Engineer: The target is the response regulatory domain of DctR, a probable C4-dicarboxylate response regulator from Bacillus subtilis. The site lies toward the domain's C-terminal end and takes in helices, a strand and loops.

Target sequence: KVLLIEDDPMVQEVNKDFITTVKGVTVCATAGNGEEGMKLIKEEQPDLVILDVYMPKKDGIKTLQEIRKQKLEVDVIVVSAAKDKETISLMLQNGAVDYILKPFKLERMRQALEKYK

Starting 92-residue minibinder: HLSRRERRRAIRRLERQLPVQLRIRPDMPEQRRDMRAMLRMAEHHAEHGRPEGAEERIRELEREIRENRRFFRQSEELIRETEEQIERLKAQ

Predicted structure:
């Protein structure tokens, strides 16, 4: 079960379509922001969250930090346009299991999901 | 001062981060290759009489390539720092 947190509805649909082609992986919900994402993590209890952290006001960074602060047992793959080592280090310190730089090819996402399985 | 248990936990945490840092590195040269292809196209348009926006696009791509290269170097530094910290903890 995968929860997708992404603020762009067009990107949501592309990622959702692709994620569902990976055998054994389903998208249980999508959220447009971190607040909605936190609610859905509690309601759906997904195994994995795909979190796009390059949302306005760094909402994605706060979302990952809140997930760990509340001790929610969910793995997180970060998708981000951020290109600085401080951001990467912060996400890894908060337990991200993979970090995917935007723009990315769909094969990169497939590899992350297959490695995670 | 870390206990033996705390030191082992710190080492494991860092060792889990390192593979992710390494997986990111190939993405950046790949992105630069794509950007250089786009840059060549923009230069071609500027040279062959399709200049609308081409010069600004060239400047943007050049800037992005520089930032990508800088980040690639920073990523290497982060990996080295992580490896060094692991070694320091193991040597205690």

Analyst: Every structure and binding outcome here is a computed prediction, with no measurement behind it. The starting binder has no reliable placement on the target.

Engineer: Are the binder swaps E64->N, Q74->L and L78->F expected to enhance or reduce affinity?

Analyst: They are expected to reduce it. All three are in helix 2, and neither design docks convincingly, so contacts can't say why.

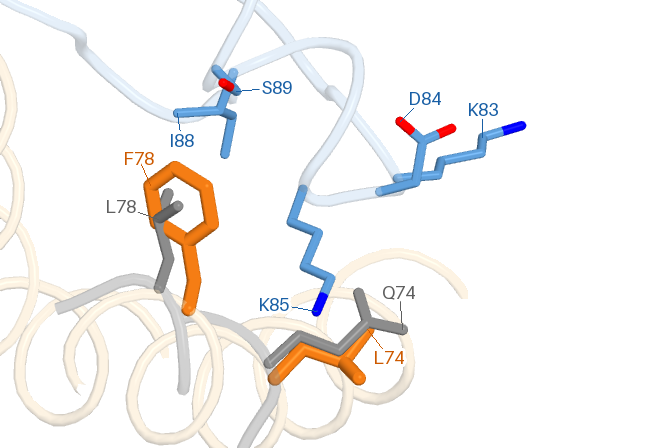
Binder swaps L78->F and Q74->L near target K85, I88 and S89, with old side chains gray, new ones orange and target residues blue. In every panel, a dashed line is a polar contact in that particular model; the text counts only contacts that most of the models share.

Engineer: Do R23->E, I24->V and F71->L weaken the interaction?

Analyst: Yes, they are predicted to. Helix 1 gets a charge reversal and a shorter hydrophobic side chain, and helix 2 loses a ring, but there is no dependable interface to interpret.

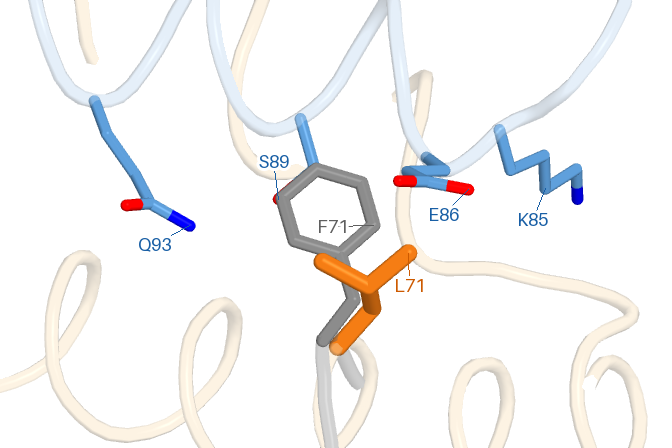
Binder F71->L near target K85, E86, S89 and Q93, with the old binder overlaid on the new pose.

Engineer: Good or bad for binding: I58->A?

Analyst: Bad, by prediction. It trims a hydrophobic side chain in helix 2. With the docking still uncertain, the cause is unclear.

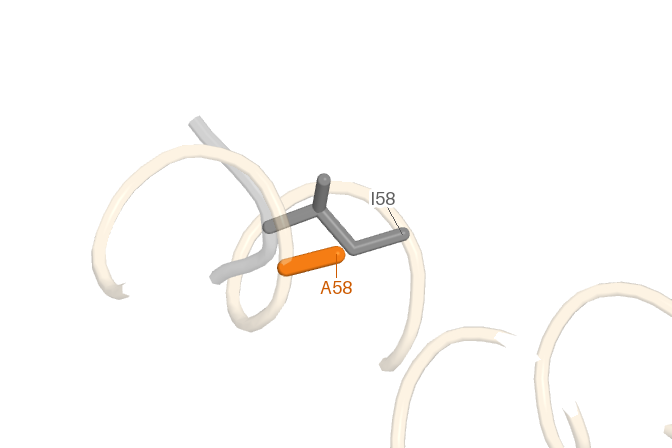
Binder I58->A, with no target residue near enough to draw.

Engineer: Is the F71->W variant worth synthesizing for tighter binding?

Analyst: No, it is expected to bind worse. The larger ring on helix 2 brings no settled pose, and the start remains the best design so far.

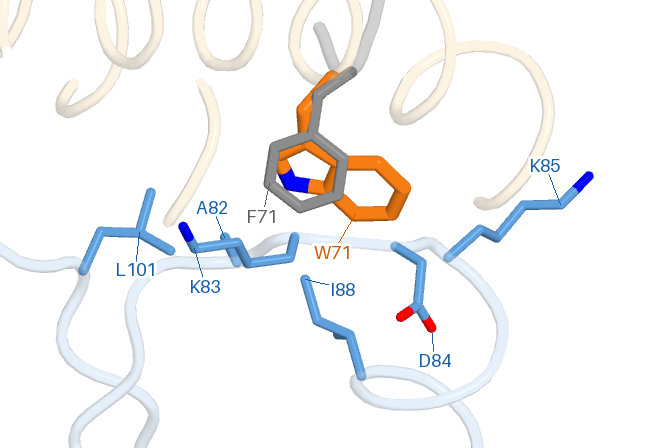
Binder F71->W near target A82, D84, I88 and L101.

Engineer: What's the binding outcome of M28->K, E30->K and F71->I?

Analyst: A predicted reduction. Helix 1 gains positive charge and helix 2 trades a ring for a branched chain, again without trustworthy contacts to explain the result.

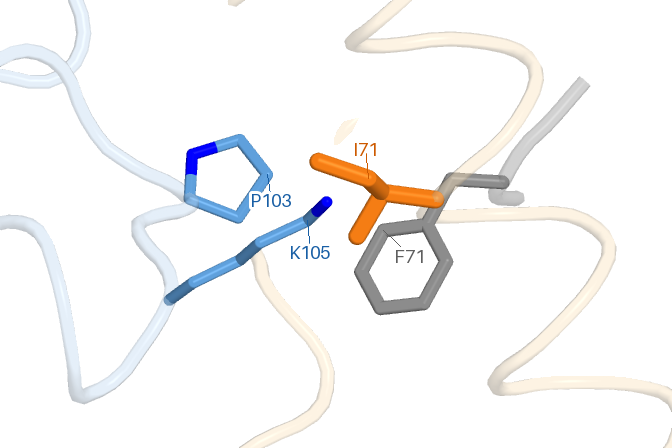
Binder F71->I near target P103 and K105, with the old binder overlaid on the new pose.

Engineer: Would a variant with E67->D, F71->L and S75->I bind better or worse than the start?

Analyst: Better, by prediction, and all three carry forward. The binder now has a credible pose: on helix 2, L71 rests against target K83 and D84, I75 meets target I88, and D67 makes no lasting contact. Replacing a small polar serine with isoleucine plausibly suits the hydrophobic I88, though no swap is isolated.

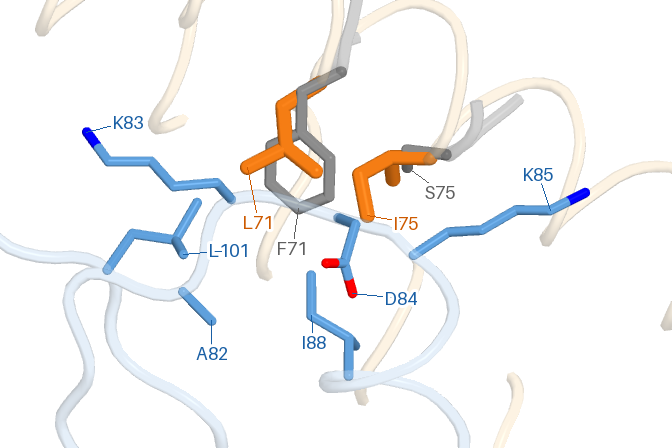
Binder F71->L and S75->I near target K83, D84 and I88.

Engineer: Should D34->S, Q74->E and I75->F raise or lower affinity?

Analyst: They are expected to lower it. Binder position 34, in helix 1, loses its salt bridge to target K105. Binder Q74 lies against target K85 and hydrogen-bonds to its backbone, whereas glutamate only grazes it, perhaps because it lacks the amide's hydrogen-bond donor. F75 still meets target I88, but binder M28 and Q31 lose contacts with target L101 and P103.

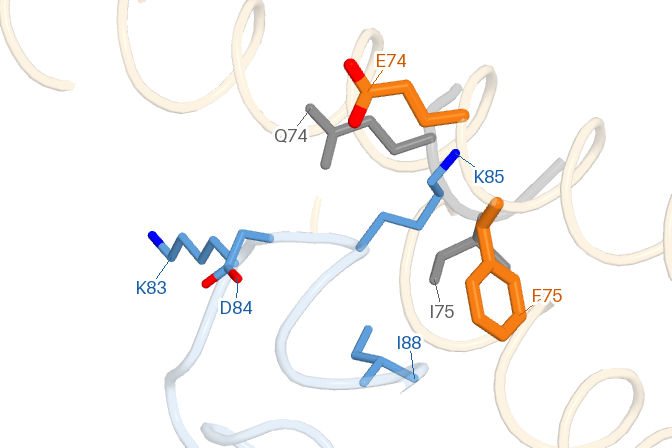
Binder Q74->E and I75->F near target D84, K85 and I88.

Engineer: Do R23->D, I24->L and Q74->F loosen the interaction?

Analyst: Yes, the modelled interaction weakens, and the pose becomes unreliable. Before the swaps, binder R23 forms a salt bridge with target D98 and bonds to the target's V97 backbone, I24 sits on target Y99 and L101, and Q74 holds target K85. Aspartate might repel D98, but any of the three could be responsible.

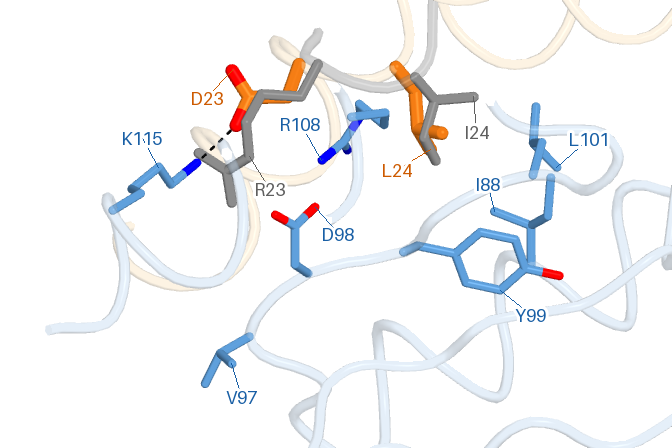
Binder R23->D and I24->L near target V97, D98, Y99 and L101.

Engineer: Is P26->I good or bad for binding?

Analyst: Good, in the prediction, and it stays. Neither residue makes steady contact with the target, so the effect looks indirect. Proline disrupts helical hydrogen bonding, and removing it may let helix 1 sit better. Binder I24 now reaches target I88, although binder E30 loses its salt bridge to target K105.

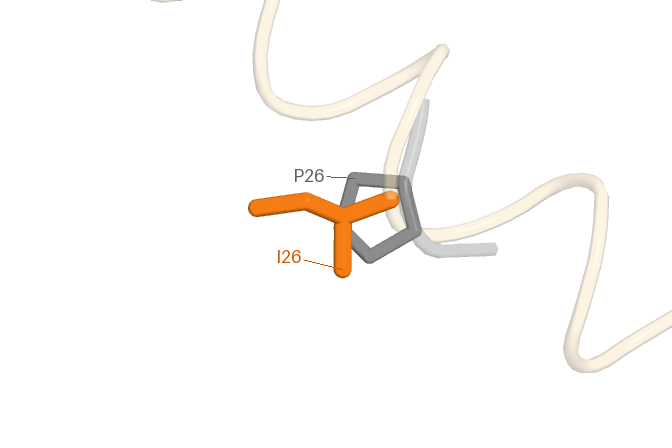
Binder P26->I, with no target residue close enough to show.

Engineer: Is a variant with R23->Q, D34->M and E87->A worth making for tighter binding?

Analyst: Probably not; predicted binding looks unchanged, so it isn't kept. Q23 avoids arginine's like-charge encounter with target R108 but gives up a hydrogen bond to target Q111. M34 trades the salt bridge for packing against target P103 and K105, and binder Q31 gains a bond to the target's K102 backbone. Binder position 87 stays off the interface. Gains and losses may cancel.

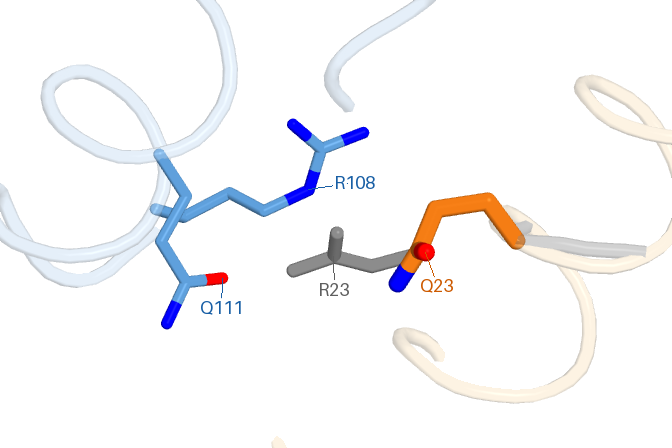
Binder R23->Q near target R108 and Q111.

Engineer: What happens to binding with L22->K, M28->A and Q31->S?

Analyst: A predicted improvement, and all three helix 1 swaps carry forward. Position 22 has no steady partner either way. A28 only brushes target L101, where methionine packs, and S31 keeps glutamine's bond to the target's P103 backbone while dropping the one to L101. Meanwhile binder M35 and M38 reach P103, and binder L71 reaches target A82. Smaller side chains may let the helix settle closer.

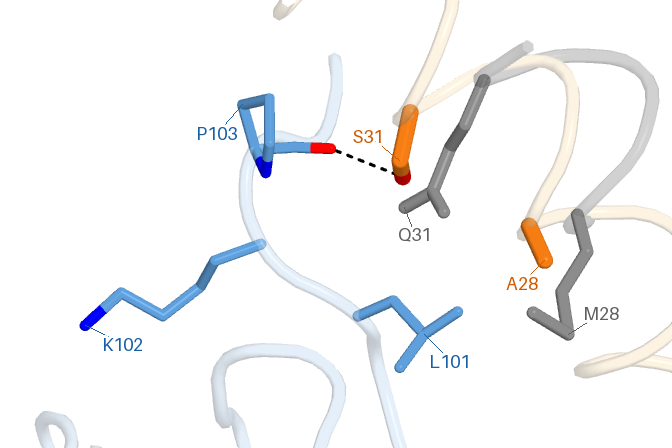
Binder Q31->S and M28->A near target L101, K102 and P103.

Engineer: Would V20->A, Q21->I and Q74->K bind better or worse than the best design so far?

Analyst: Far worse, by prediction. V20 on helix 1 spans target L92, D98 and Y99, while alanine reaches only L92. K74 loses the backbone bond to target K85, and binder L71 slips off target D84. I21 meets L92 more fully than glutamine does, apparently without making up for the losses on both helices.

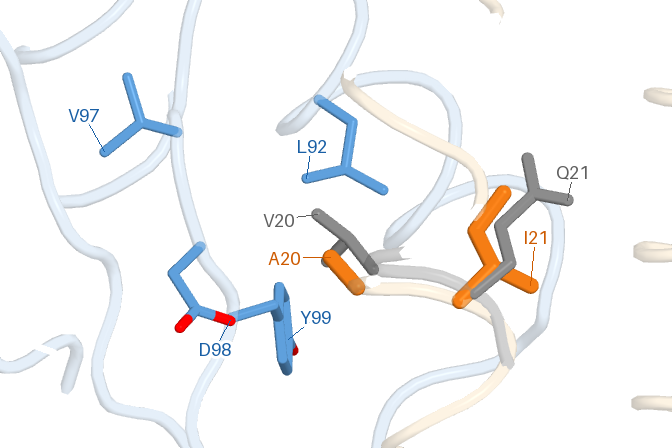
Binder V20->A and Q21->I near target L92, D98 and Y99.

Engineer: Are S31->I, R70->Q and L78->W expected to be affinity-enhancing or affinity-reducing?

Analyst: Expected to be reducing. I31 lies against target L101 and P103 but has no hydroxyl for the backbone bond, and position 70 loses a faint touch on target K83. W78 adds target I88 and L92 to leucine's K85 and S89, yet binder E77 loses its salt bridge to K85 and binder M38 leaves P103. The added bulk may displace useful neighbours.

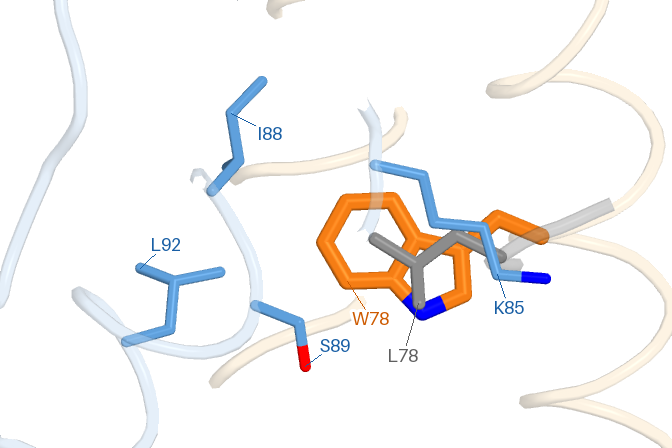
Binder L78->W near target K85, I88, S89 and L92.

Engineer: Do Q21->M, I24->V and L71->F weaken the interaction?

Analyst: No, the predicted interaction is essentially unaffected, and the swaps aren't kept. M21 makes fuller contact with target L92, V24 retains target I88, Y99 and L101, and F71 retains target A82, D84, I88 and L101. These hydrophobic replacements seem tolerated, which also cautions against crediting the earlier gain to F71->L alone.

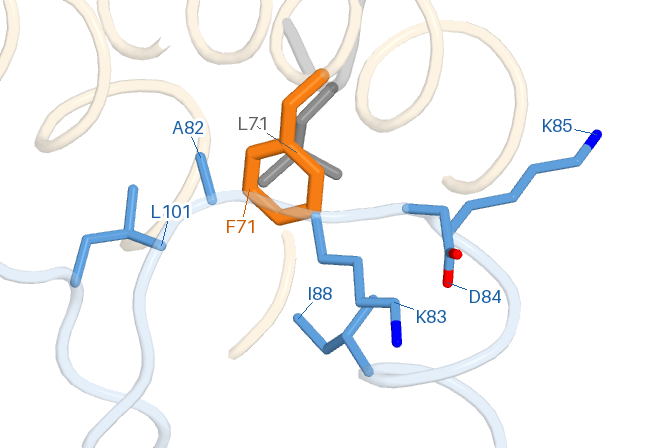
Binder L71->F near target A82, D84, I88 and L101.

Engineer: Good or bad for binding: I24->A, D27->T and S31->E?

Analyst: Very bad, in the prediction, with no dependable pose left. Alanine shrinks the side chain covering target I88, Y99 and L101, threonine removes the charge paired with target R108, and glutamate replaces the small donor bonded to the target's P103 backbone. Disturbing all three probably unseats helix 1, though their shares can't be separated.

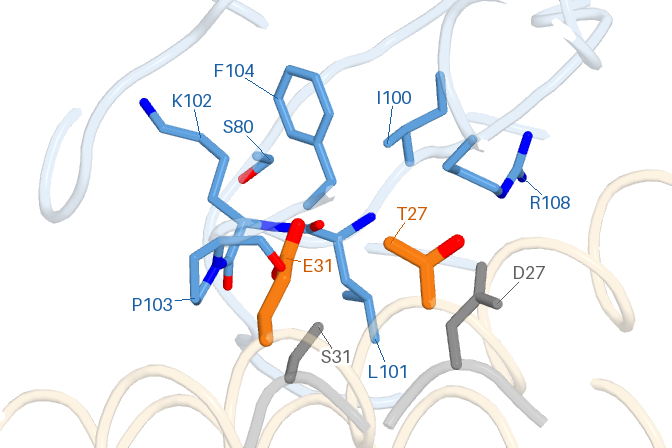
Binder S31->E and D27->T near target L101, P103 and R108, with the variant overlaid on the earlier design's pose.

Engineer: If I want tighter binding, should I synthesize E60->G, Q74->M and L78->F?

Analyst: No, that variant is predicted to bind worse. M74 still touches target K85 but loses the backbone bond and target D84. F78 keeps leucine's partners. Binder L71 shifts from target A82, D84 and I88 onto K83, which also gains a salt bridge from binder E64. Position 60 is off the interface, though glycine may loosen helix 2.

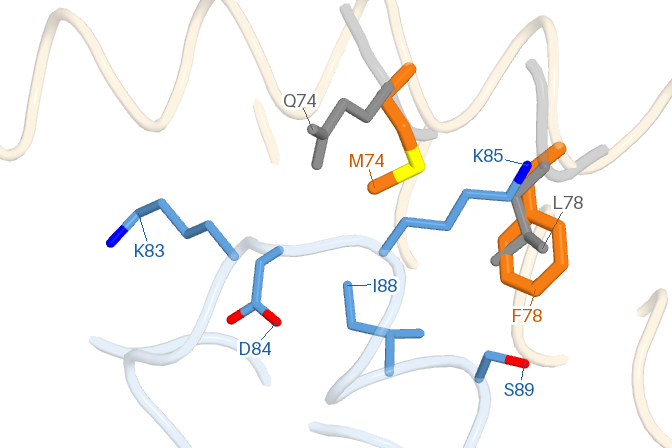
Binder Q74->M and L78->F near target D84, K85 and S89.

Engineer: What's the binding outcome of Q17->E, I24->F and Q74->V?

Analyst: A large predicted reduction, and the binder no longer docks reliably. Beforehand, Q17 on helix 1 rests on target L92, I24 covers target I88, Y99 and L101, and Q74 bonds to target K85. A charge beside leucine, an oversized ring and a missing amide are all plausible causes.

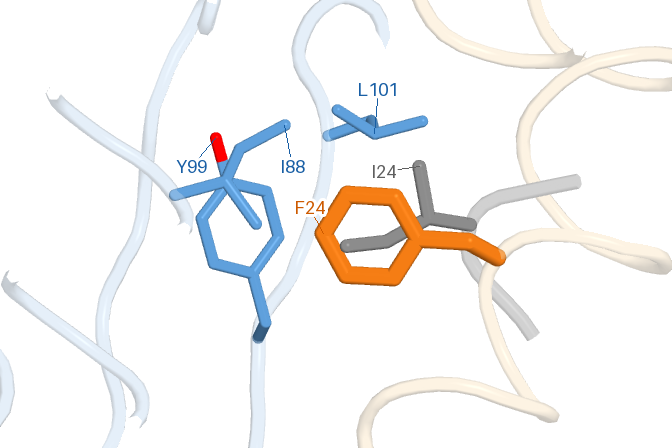
Binder I24->F near target I88, Y99 and L101.

Engineer: Would D34->M, M35->L and R73->P bind better or worse than the best design so far?

Analyst: Better, by prediction, and all three are kept. M34 exchanges the salt bridge for packing across target P103, F104 and K105, while L35 maintains the contact with P103. Binder Q21 and L78 also gain packing on target L92 and I88, respectively. Methionine plausibly suits the nonpolar part of that loop, but it also appears in a neutral variant, so it can't take sole credit. Position 73 has no steady target contact, and the contacts don't explain why helix 2 tolerates a proline.

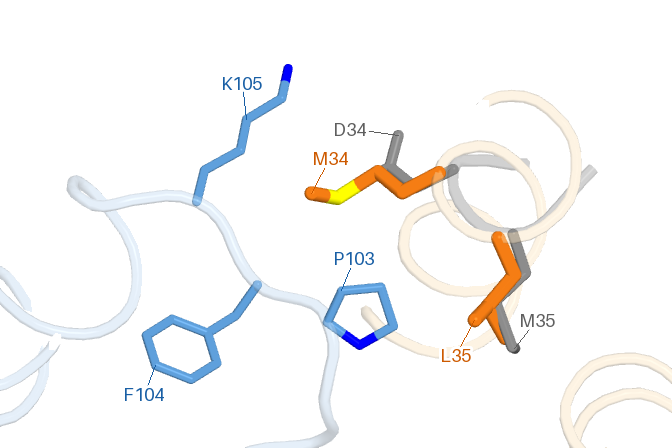
Binder D34->M and M35->L near target P103, F104 and K105.

Engineer: Which design is best overall?

Analyst: That last variant, which is predicted to bind far better than the start and has a confidently modelled interface. It carries L22->K, P26->I, M28->A, Q31->S, D34->M, M35->L, E67->D, F71->L, R73->P and S75->I.

Final sequence: HLSRRERRRAIRRLERQLPVQKRIRIDAPESRRMLRAMLRMAEHHAEHGRPEGAEERIRELEREIRDNRRLFPQIEELIRETEEQIERLKAQ

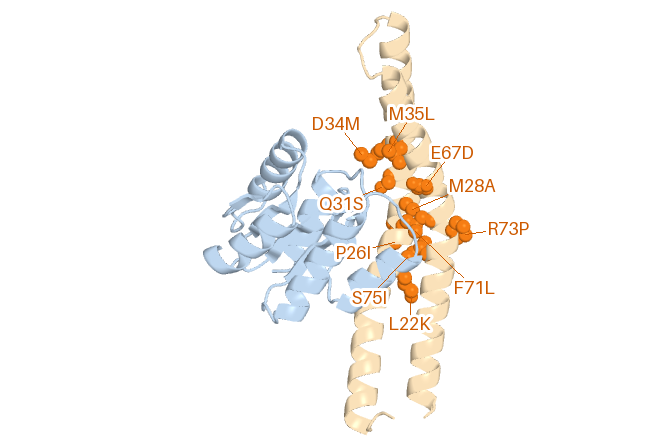
The final complex, with the target pale blue, the binder pale orange and side chains that differ from the start as orange spheres.

Engineer: So what does this target want from a binder?

Analyst: On helix 1, the predictions favor medium-sized hydrophobic side chains at 20 and 24, covering target I88, L92 and Y99. They favor a small residue at 28, a small hydrogen-bond donor at 31 for the target's P103 backbone, and nonpolar chains at 34, 35 and 38 around that same loop. Acidic binder residues 27 and 30 pair with target R108 and K105, while binder R23 bonds to target Q111.

On helix 2, they favor hydrophobic residues at 71, 75 and 78 near target I88, glutamine at 74 for the target's K85 backbone, and glutamates at 77 and 81 for that lysine's charge.

They disfavor proline at binder position 26, the one place where a lone swap brings a gain. Every variant replacing Q74 also fares worse, as do those with alanine at 20, alanine, leucine or phenylalanine at 24, isoleucine or glutamate at 31, or an aromatic ring at 78. Those swaps all come with others, so each is a tentative warning.